# Reading an antibody interface with a YukD-family protein

The target is a YukD-family type VII secretion protein from Gemella, or possibly one domain of it: MNTEYIDISLDFRKYIDKVVDIRVPNNMTVKELLKIIVESYGLPLEIKNPSIRVENFNVMLTGFSFLYSSQYVRNGSLLVVEKL

The starting binder is an antibody Fv: VH: QVQLVESGGGVVRPGRSLRLSCAASGFKLSYFDMNWVRQAPGKGLEWVAYIDFDGKTKYYRDSVKGRFTISRDDSKNTLYLQMNSLRTEDTAVYYCARGLFLSPRYPKGQGHFLVWGLGTTVTVSS VL: DIVMTQSPLSLSVTPGEPASISCRSSQSLVNSKGFNLLDWYLQKPGHSPQLLIYLVSNRFSGVPDRFSGSGSGTEYTLKISRVEAEDVGVYYCMQNLQTSVTFGQGTKLEIK

Predicted structure:
Amino acid sequence: MNTEYIDISLDFRKYIDKVVDIRVPNNMTVKELLKIIVESYGLPLEIKNPSIRVENFNVMLTGFSFLYSSQYVRNGSLLVVEKL
Amino acid sequence: QVQLVESGGGVVRPGRSLRLSCAASGFKLSYFDMNWVRQAPGKGLEWVAYIDFDGKTKYYRDSVKGRFTISRDDSKNTLYLQMNSLRTEDTAVYYCARGLFLSPRYPKGQGHFLVWGLGTTVTVSS
Amino acid sequence: DIVMTQSPLSLSVTPGEPASISCRSSQSLVNSKGFNLLDWYLQKPGHSPQLLIYLVSNRFSGVPDRFSGSGSGTEYTLKISRVEAEDVGVYYCMQNLQTSVTFGQGTKLEIK
Repeated sequence: MNTEYIDISLDFRKYIDKVVDIRVPNNMTVKELLKIIVESYGLPLEIKNPSIRVENFNVMLTGFSFLYSSQYVRNGSLLVVEKL
Repeated sequence: QVQLVESGGGVVRPGRSLRLSCAASGFKLSYFDMNWVRQAPGKGLEWVAYIDFDGKTKYYRDSVKGRFTISRDDSKNTLYLQMNSLRTEDTAVYYCARGLFLSPRYPKGQGHFLVWGLGTTVTVSS
Repeated sequence: DIVMTQSPLSLSVTPGEPASISCRSSQSLVNSKGFNLLDWYLQKPGHSPQLLIYLVSNRFSGVPDRFSGSGSGTEYTLKISRVEAEDVGVYYCMQNLQTSVTFGQGTKLEIK
């Protein structure tokens, strides 16, 4: 397991006009990340069965996927929030 | 519910030691860099110590270096501050604080303190 | 260490009137990427501090839009457009440019 900080952007624009640039450890799941960001930034969103798409690669990750499990999730990635 | 609760404060004489604990609930401590911030009676806020999410990087304010040690036990979801050789100027309410994840342009080890504990009081007097 | 200086240290405001708090740093808070690394906190009587504004002007969620922050370099301002009773407490600016973060002395806001 290759635990490290990664620099990513979360694109919530399907739901609210917000793109969040963050440095996070890669040892969390997509669902955990989204819940923490919604709580931390106080976004008016409820996270239930989320999924994200990695921009430019059109790779989908479910809420149970770890960030480190995809080679396409790396420094500079834009993660588009598709489902909440 | 996200919460931080400090404990271990008390009244001690100069030169003695105390160990502060900060119990986290509602989130995994292992995801966050953590800090201790203190507030002397009637005074402002003063940063004390920092530890990164995996415990490899630690920073201290100059006045506590060599006397205080910050540590974490992620299996217990708890942050610690070991305070040795206490001085009267260490008298304060001690808070633990969790940062906000921010832009990659920020230096590692800094944070915008979003979640604060309730505080625990340390009094060092003769 | 970067010294943060707040003015005024005490402020008494009639409900519904504006308030303004200044914060000056002993050196520029601009990092190599152009961000001004300044936050504002409120400590209400008997409570722990709470984040109001990060990166000069970004209101944290749940912070009313009557709060606004501005400034750059070494000079920063927190404004409250219409003070309400719930706004009482001590306001702190904080620089986080350096690892050893530092706070201003605090500005106590009271309702007269």

Binder residues carry H: for the heavy chain or L: for the light chain, and target residues have no prefix. Numbering runs sequentially along each chain and follows no antibody scheme.

The site spans target strands (Y5, D7, D21 to P25), loop residues (T3, N27, M28) and a helical face (E32, I36, E39 to Y41). At the start, CDR-H1 lies mainly over the loop and helix, CDR-H2 sits by Y5, and CDR-H3 reaches both strands and helix.

Structures and outcomes alike are computed, not measured, with each mutation's effect inferred from a predicted interface. Every mutant is built on and compared with the current lead, the best design so far.

## The aromatic contacts and their surroundings

Q: Say we engineer H:Y31R and H:F101T into the binder. Is the prediction a gain, a loss or no real change in binding?

A: A loss. In the current lead, H:Y31 of CDR-H1 rests against N27, M28, E32 and I36 and hydrogen-bonds to E32. H:F101 of CDR-H3 covers the nonpolar I22, V24, P25, M28 and I36. The mutant cannot be placed reliably. Removing both rings may leave this surface poorly covered, but their effects cannot be separated.

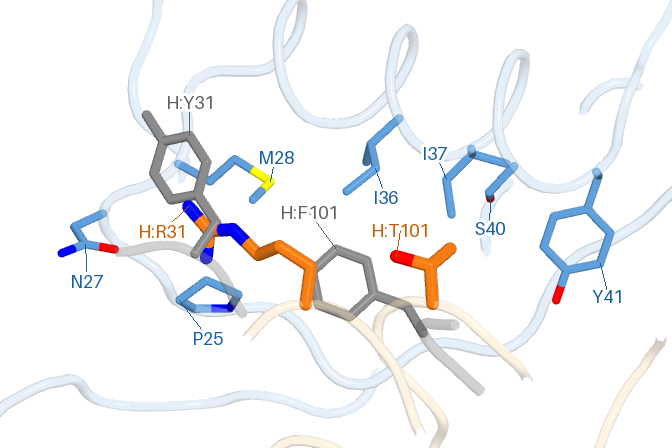
H:Y31R and H:F101T near M28, I36 and Y41, with old side chains gray, new ones orange and target residues blue. Dashes in these pictures mark polar contacts in a single prediction; the description keeps to bonds found in a majority of the models.

Q: Would H:Y31E with H:F53L tighten or loosen the modelled grip on the target?

A: Loosen it greatly. H:F53 of CDR-H2 lays its ring against T3, Y5 and P25, and leucine offers less flat surface. Glutamate at H:31 would also bring a negative charge close to E32. Both explanations are inferences, since the mutant has no dependable pose.

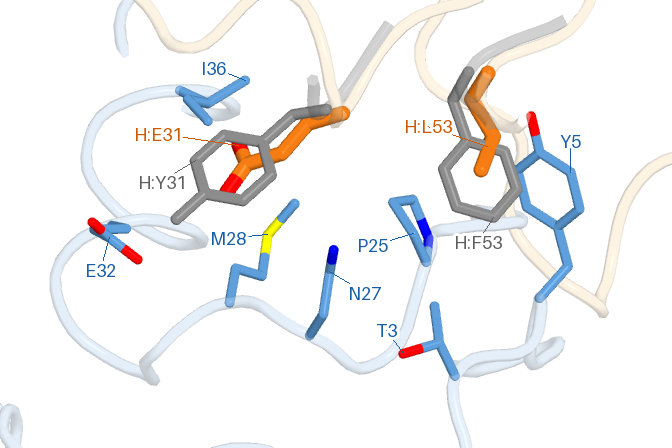
H:Y31E and H:F53L laid onto the current lead's pose, beside T3, Y5, P25 and E32.

Q: Does the H:Y31F, H:P107D mutant enhance predicted binding?

A: No, it reduces predicted binding, and its placement is uncertain. Phenylalanine lacks the hydroxyl that can bond to E32. H:P107 only grazes R23, but proline restricts the backbone and may help shape CDR-H3. This pair alone cannot tell us which change matters.

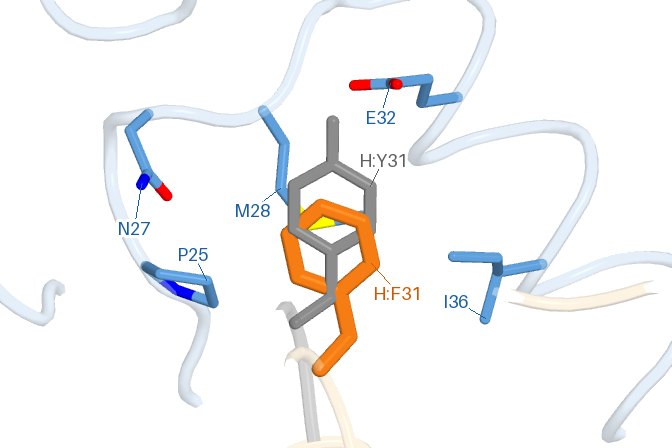
H:Y31F beside P25, N27, M28, E32 and I36.

Q: Is the H:D33A, L:T99K mutant expected to bind the target worse?

A: Yes, worse. Alanine cannot make the hydrogen bond that H:D33 of CDR-H1 forms with Y5. L:T99, in CDR-L3, has no consistent target contact, so lysine there might act indirectly. With no trustworthy model of the complex, the cause stays open.

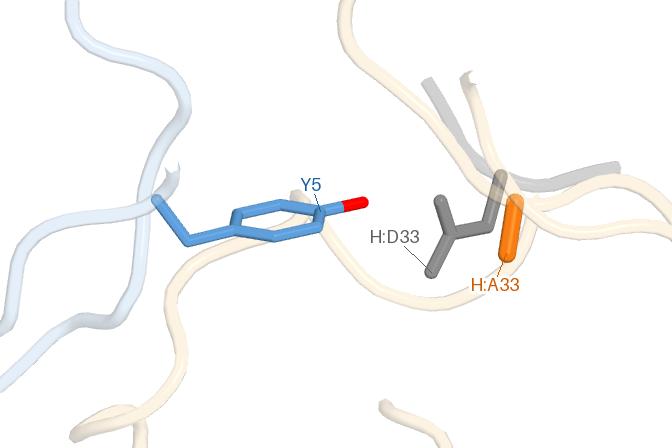
H:D33A laid onto the current lead's pose, next to Y5.

Q: Where does L:S61N stand relative to the current lead in predicted binding?

A: Behind it. L:S61 of CDR-L2 hydrogen-bonds to the backbone of G42, just past the helix. Asparagine can form hydrogen bonds too, but it is larger and may not fit so close to the backbone. The mutant's geometry is too uncertain to confirm this.

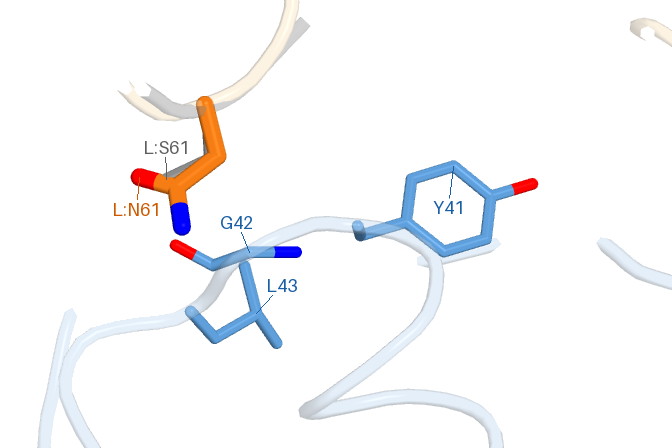
L:S61N laid onto the current lead's pose, near Y41, G42 and L43.

Q: Is H:D33L predicted to be an improvement on the current lead?

A: No, roughly equal. Leucine gives up the hydrogen bond and merely brushes Y5. Elsewhere, H:F101 trades I22 for Y5 and R23 while H:L100 picks up I22. H:Y31 loses I36, and H:L102 loses its backbone bond to R23. These changes may offset one another, and the starting design remains the current lead.

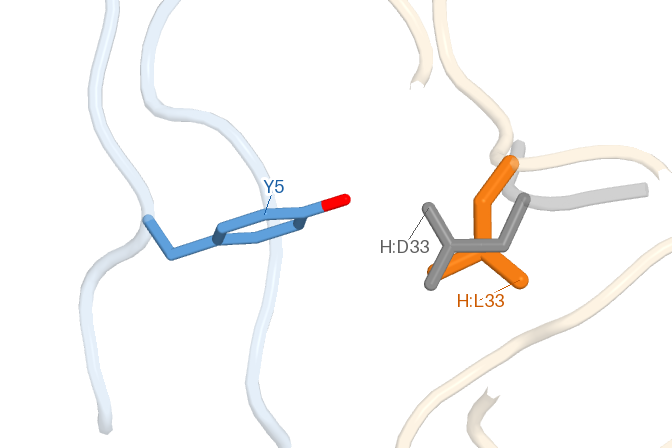
H:D33L beside Y5.

Q: Say we introduce H:Y31F and H:D52S. Should we expect a gain, a loss or no real change in binding?

A: A predicted gain, and both mutations are carried forward. H:F31 keeps the ring's contacts with N27, M28, E32 and I36, so the tyrosine hydrogen bond looks dispensable. In CDR-H2, H:S52 lightly touches Y5, where aspartate had no lasting contact, and a backbone hydrogen bond appears between H:S30 and N27. Since H:Y31F fares worse alongside H:P107D, its partner seems to matter, though neither mutation here is tested alone.

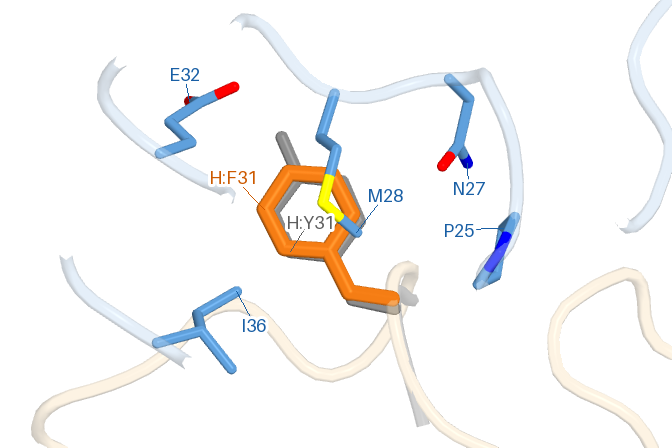
H:Y31F beside P25, N27, M28, E32 and I36.

## CDR-H3 and neighbouring CDR-H1

Q: Would H:L100I with H:F101D tighten or loosen the predicted grip?

A: Tighten it, and this mutant becomes the current lead. Beforehand, H:L100 meets S40 and Y41, while H:F101 covers V24, P25, M28, I36 and I37. Afterwards both contact the strand, H:I100 at I22 and H:D101 at R23. H:L102 gains Y41 but loses its backbone bond to R23, H:P104 adds packing with R23, and H:D33 adds packing with Y5.

Isoleucine suits the nonpolar I22, and an acid plausibly suits the positive R23, although no salt bridge is seen. The pair shows that a broad hydrophobic contact can be given up when a loop finds other partners.

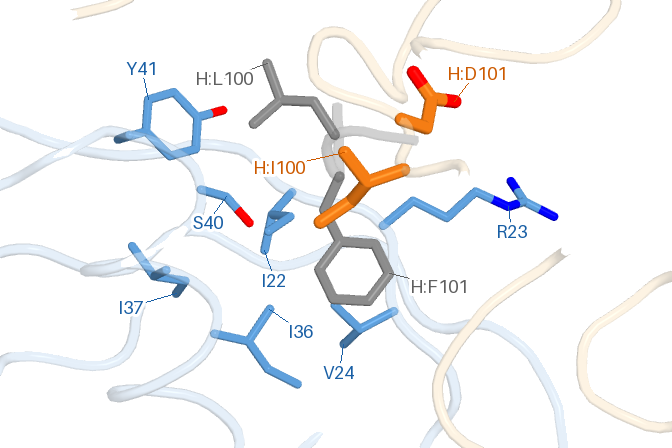
H:L100I and H:F101D among I22, R23, V24, I36 and Y41.

Q: Does combining H:F31Y with H:D33V enhance computed binding?

A: No, computed binding falls sharply. H:Y31 regains the hydrogen bond to E32 but leaves N27, and H:V33 has no steady hold on Y5. The pose shifts: H:S30 loses its bond to N27, H:F53 exchanges T3 and E4 for V24 and a backbone hydrogen bond with Y5, and H:D54 reaches Y5. Restoring a hydrogen bond does not ensure a better interface, though either mutation could be behind the shift.

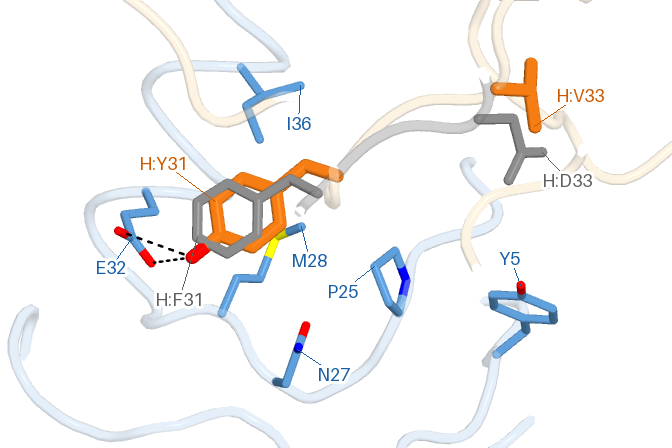
H:F31Y and H:D33V with Y5, N27, M28, E32 and I36.

Q: Is H:H112V predicted to bind the target worse?

A: No, better, and it joins the current lead. Neither histidine nor valine at this CDR-H3 position makes sustained contact with the target, so direct contacts do not explain the result. Elsewhere, H:L102 gains I22, and H:D33 loses its packing with Y5 while keeping the hydrogen bond. Valine may influence how the loop sits.

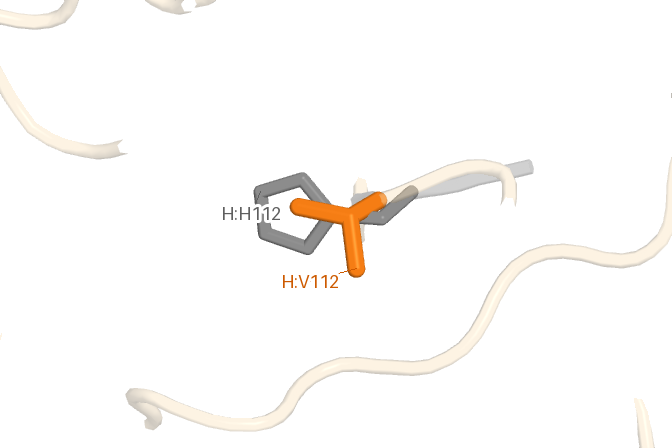
H:H112V, with no target residue close enough to be drawn.

## The base of CDR-H3 and the target helix

Q: Where does H:R98H stand against the current lead in modelled binding?

A: Far behind. H:R98, at the base of CDR-H3, forms a salt bridge with E39 on the helix. Histidine is shorter and mostly uncharged, so it probably cannot replace that pairing. No reliable pose emerges, but this single mutation does isolate the position.

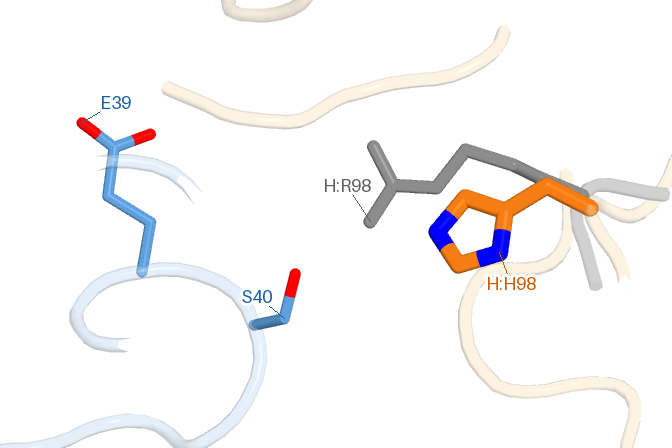
H:R98H beside E39 and S40.

Q: Is H:D33Y with H:L114F predicted to improve on the current lead?

A: No, it is a large step backward. H:Y33 only skims Y5, losing the aspartate's hydrogen bond. At the end of CDR-H3, H:F114 contacts E39 as well as leucine's partner S40. Meanwhile framework residue H:V2 loses E39, and L:S61 loses its hydrogen bond, which in the current lead goes to the Y41 backbone. The added bulk may displace neighbouring contacts.

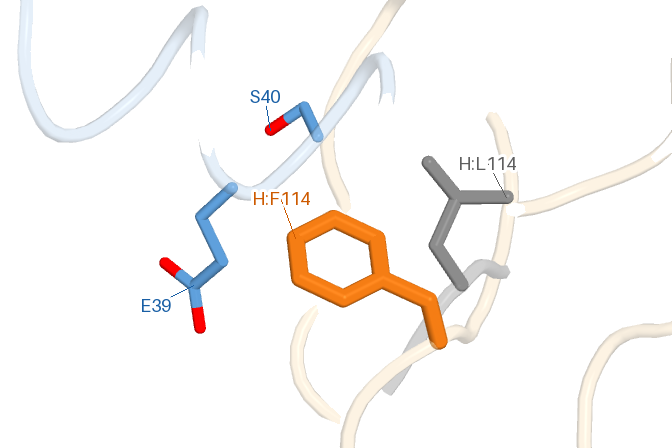
H:L114F beside E39 and S40.

Q: Say we put H:S30G and H:R98G into the binder. Gain, loss or no real change in predicted binding?

A: A large loss, with no settled pose. H:S30 of CDR-H1 makes only glancing contact with P25 and N27, whereas glycine at H:98 removes the side chain that pairs with E39. Given H:R98H, the missing arginine is the likelier cause, though glycines may also make both loops floppier.

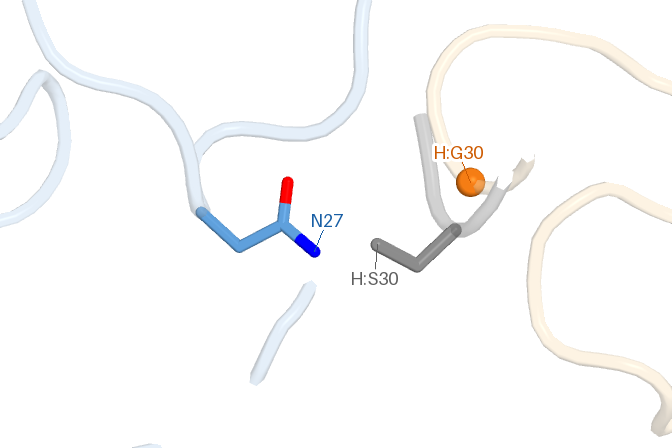
H:S30G laid onto the current lead's pose, near N27.

Q: Would H:R98D with H:P104V tighten or loosen the computed grip?

A: Loosen it greatly. Aspartate would face E39 with a like charge. H:P104 of CDR-H3 nestles against D7, D21, I22 and R23, and valine lacks the ring that constrains the backbone there. The mutant's placement is unresolved, and because other H:R98 replacements also fare badly, we learn little about H:P104V itself.

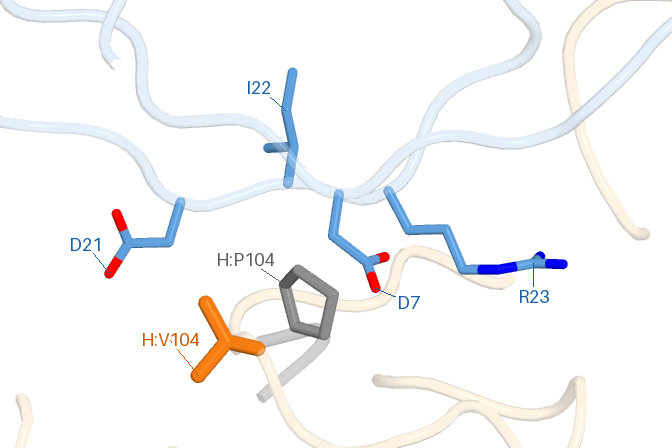
H:P104V among D7, D21, I22 and R23.

## Along the target strands

Q: Is H:L102V expected to bind the target worse?

A: Yes, worse. H:L102 of CDR-H3 spans I22 on the strand and Y41 on the helix. Valine keeps Y41 and adds a backbone hydrogen bond with it, but no longer reaches I22. New packing between H:D33 and Y5 and a hydrogen bond from H:R98 to S40 do not compensate, which suggests that leucine's extra length matters.

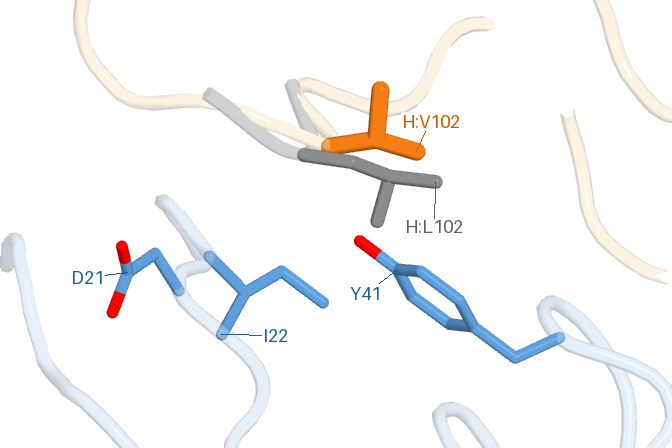
H:L102V near D21, I22 and Y41.

Q: Where does the H:F53R, H:L102Y mutant stand relative to the current lead in predicted binding?

A: Far behind. A flexible, charged arginine replaces the ring lying against T3, Y5 and P25, and tyrosine may be too large for leucine's place between I22 and Y41. Without a credible pose, either or both could be responsible.

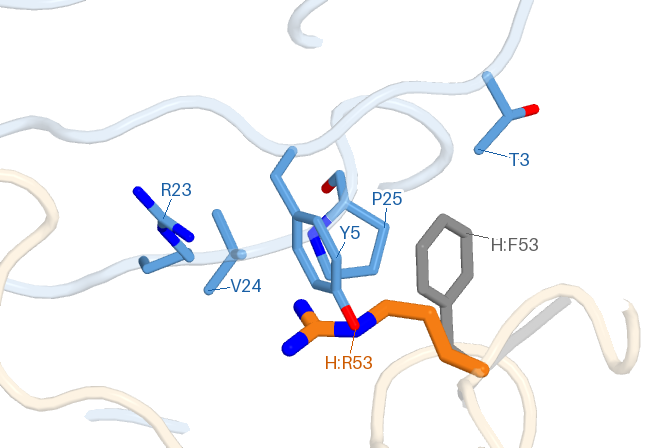
H:F53R laid onto the current lead's pose, near T3, Y5, R23 and P25.

Q: Is H:L102Y with H:P104Y predicted to be an improvement?

A: No, a large step backward. Leucine and proline both sit against I22 in the current lead, so putting large rings at both positions may crowd the strand and reshape CDR-H3. This remains an inference, as the complex cannot be modelled with confidence.

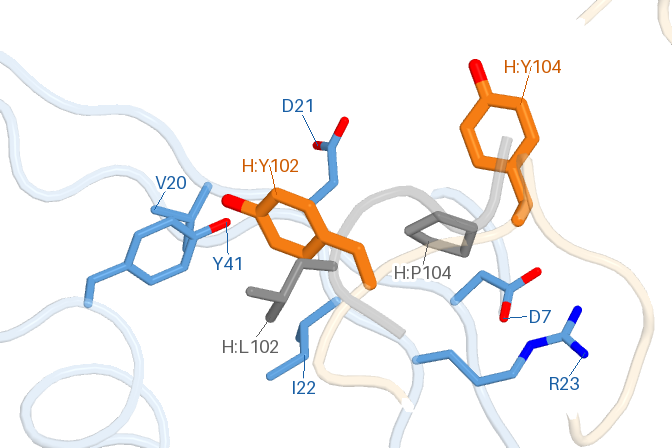
H:L102Y and H:P104Y laid onto the current lead's pose, with D7, D21, I22, R23 and Y41.

Q: Say we make H:F53D and H:L114I. Is the computed result a gain, a loss or no real change?

A: A large loss. Aspartate offers little nonpolar surface to T3, Y5 and P25, and isoleucine moves the side-chain branch of the residue beside S40. No clear pose separates these effects. Every mutant replacing H:F53 falls far behind, which points to the ring, although each carries a second mutation.

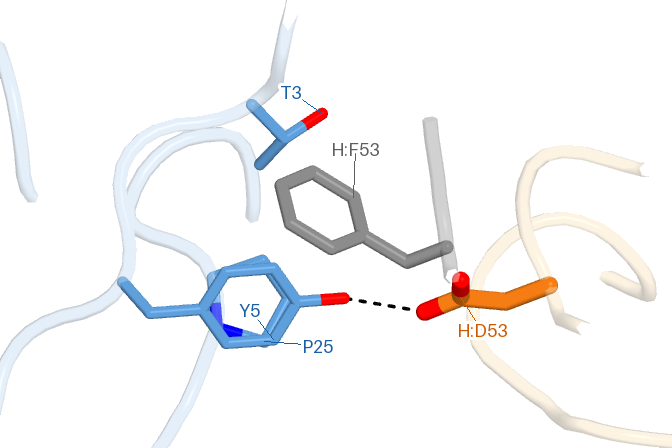
H:F53D beside T3, Y5 and P25.

## The whole interface

The best design overall carries H:Y31F, H:D52S, H:L100I, H:F101D and H:H112V. It ranks far above the start in the predictions, and its interface is modelled with confidence.

Its sequence is: VH: QVQLVESGGGVVRPGRSLRLSCAASGFKLSFFDMNWVRQAPGKGLEWVAYISFDGKTKYYRDSVKGRFTISRDDSKNTLYLQMNSLRTEDTAVYYCARGIDLSPRYPKGQGVFLVWGLGTTVTVSS VL: DIVMTQSPLSLSVTPGEPASISCRSSQSLVNSKGFNLLDWYLQKPGHSPQLLIYLVSNRFSGVPDRFSGSGSGTEYTLKISRVEAEDVGVYYCMQNLQTSVTFGQGTKLEIK

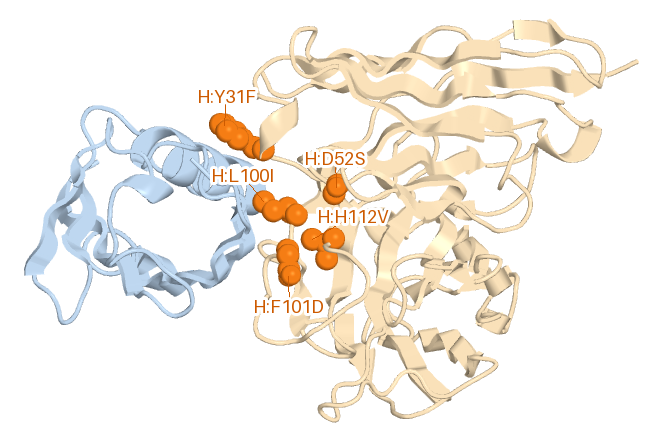
The whole final complex, with the target pale blue, the binder pale orange and side chains that differ from the start as orange spheres.

Along the helix and adjoining loop, the predictions favor positive charges opposite the target's acids: H:R98 with E39 and, though never varied, H:K28 with E32. Aromatic rings cover the nearby surface, H:F31 over M28 and I36 and H:F32 over I36. H:L114 meets S40, and the small, polar H-bonding side chain of L:S61 reaches the Y41 backbone.

Along the strands, they favor the H:F53 ring against Y5 and P25, with aliphatic H:I100, H:L102 and H:P104 around I22. H:D101 lies against R23 and pairs with it backbone to backbone, while H:R105 forms a salt bridge with D21. H:D33 hydrogen-bonds to Y5, although leucine does about as well in the starting design. Valine is favored over histidine at H:112 despite having no steady target contact.

The clearest things to avoid, on these predictions, are losing the arginine at H:98, shortening H:L102 to valine and enlarging L:S61 to asparagine. Paired mutations argue, less directly, against charges at H:31 or H:53 and against bulky rings at H:33, H:102, H:104 or H:114.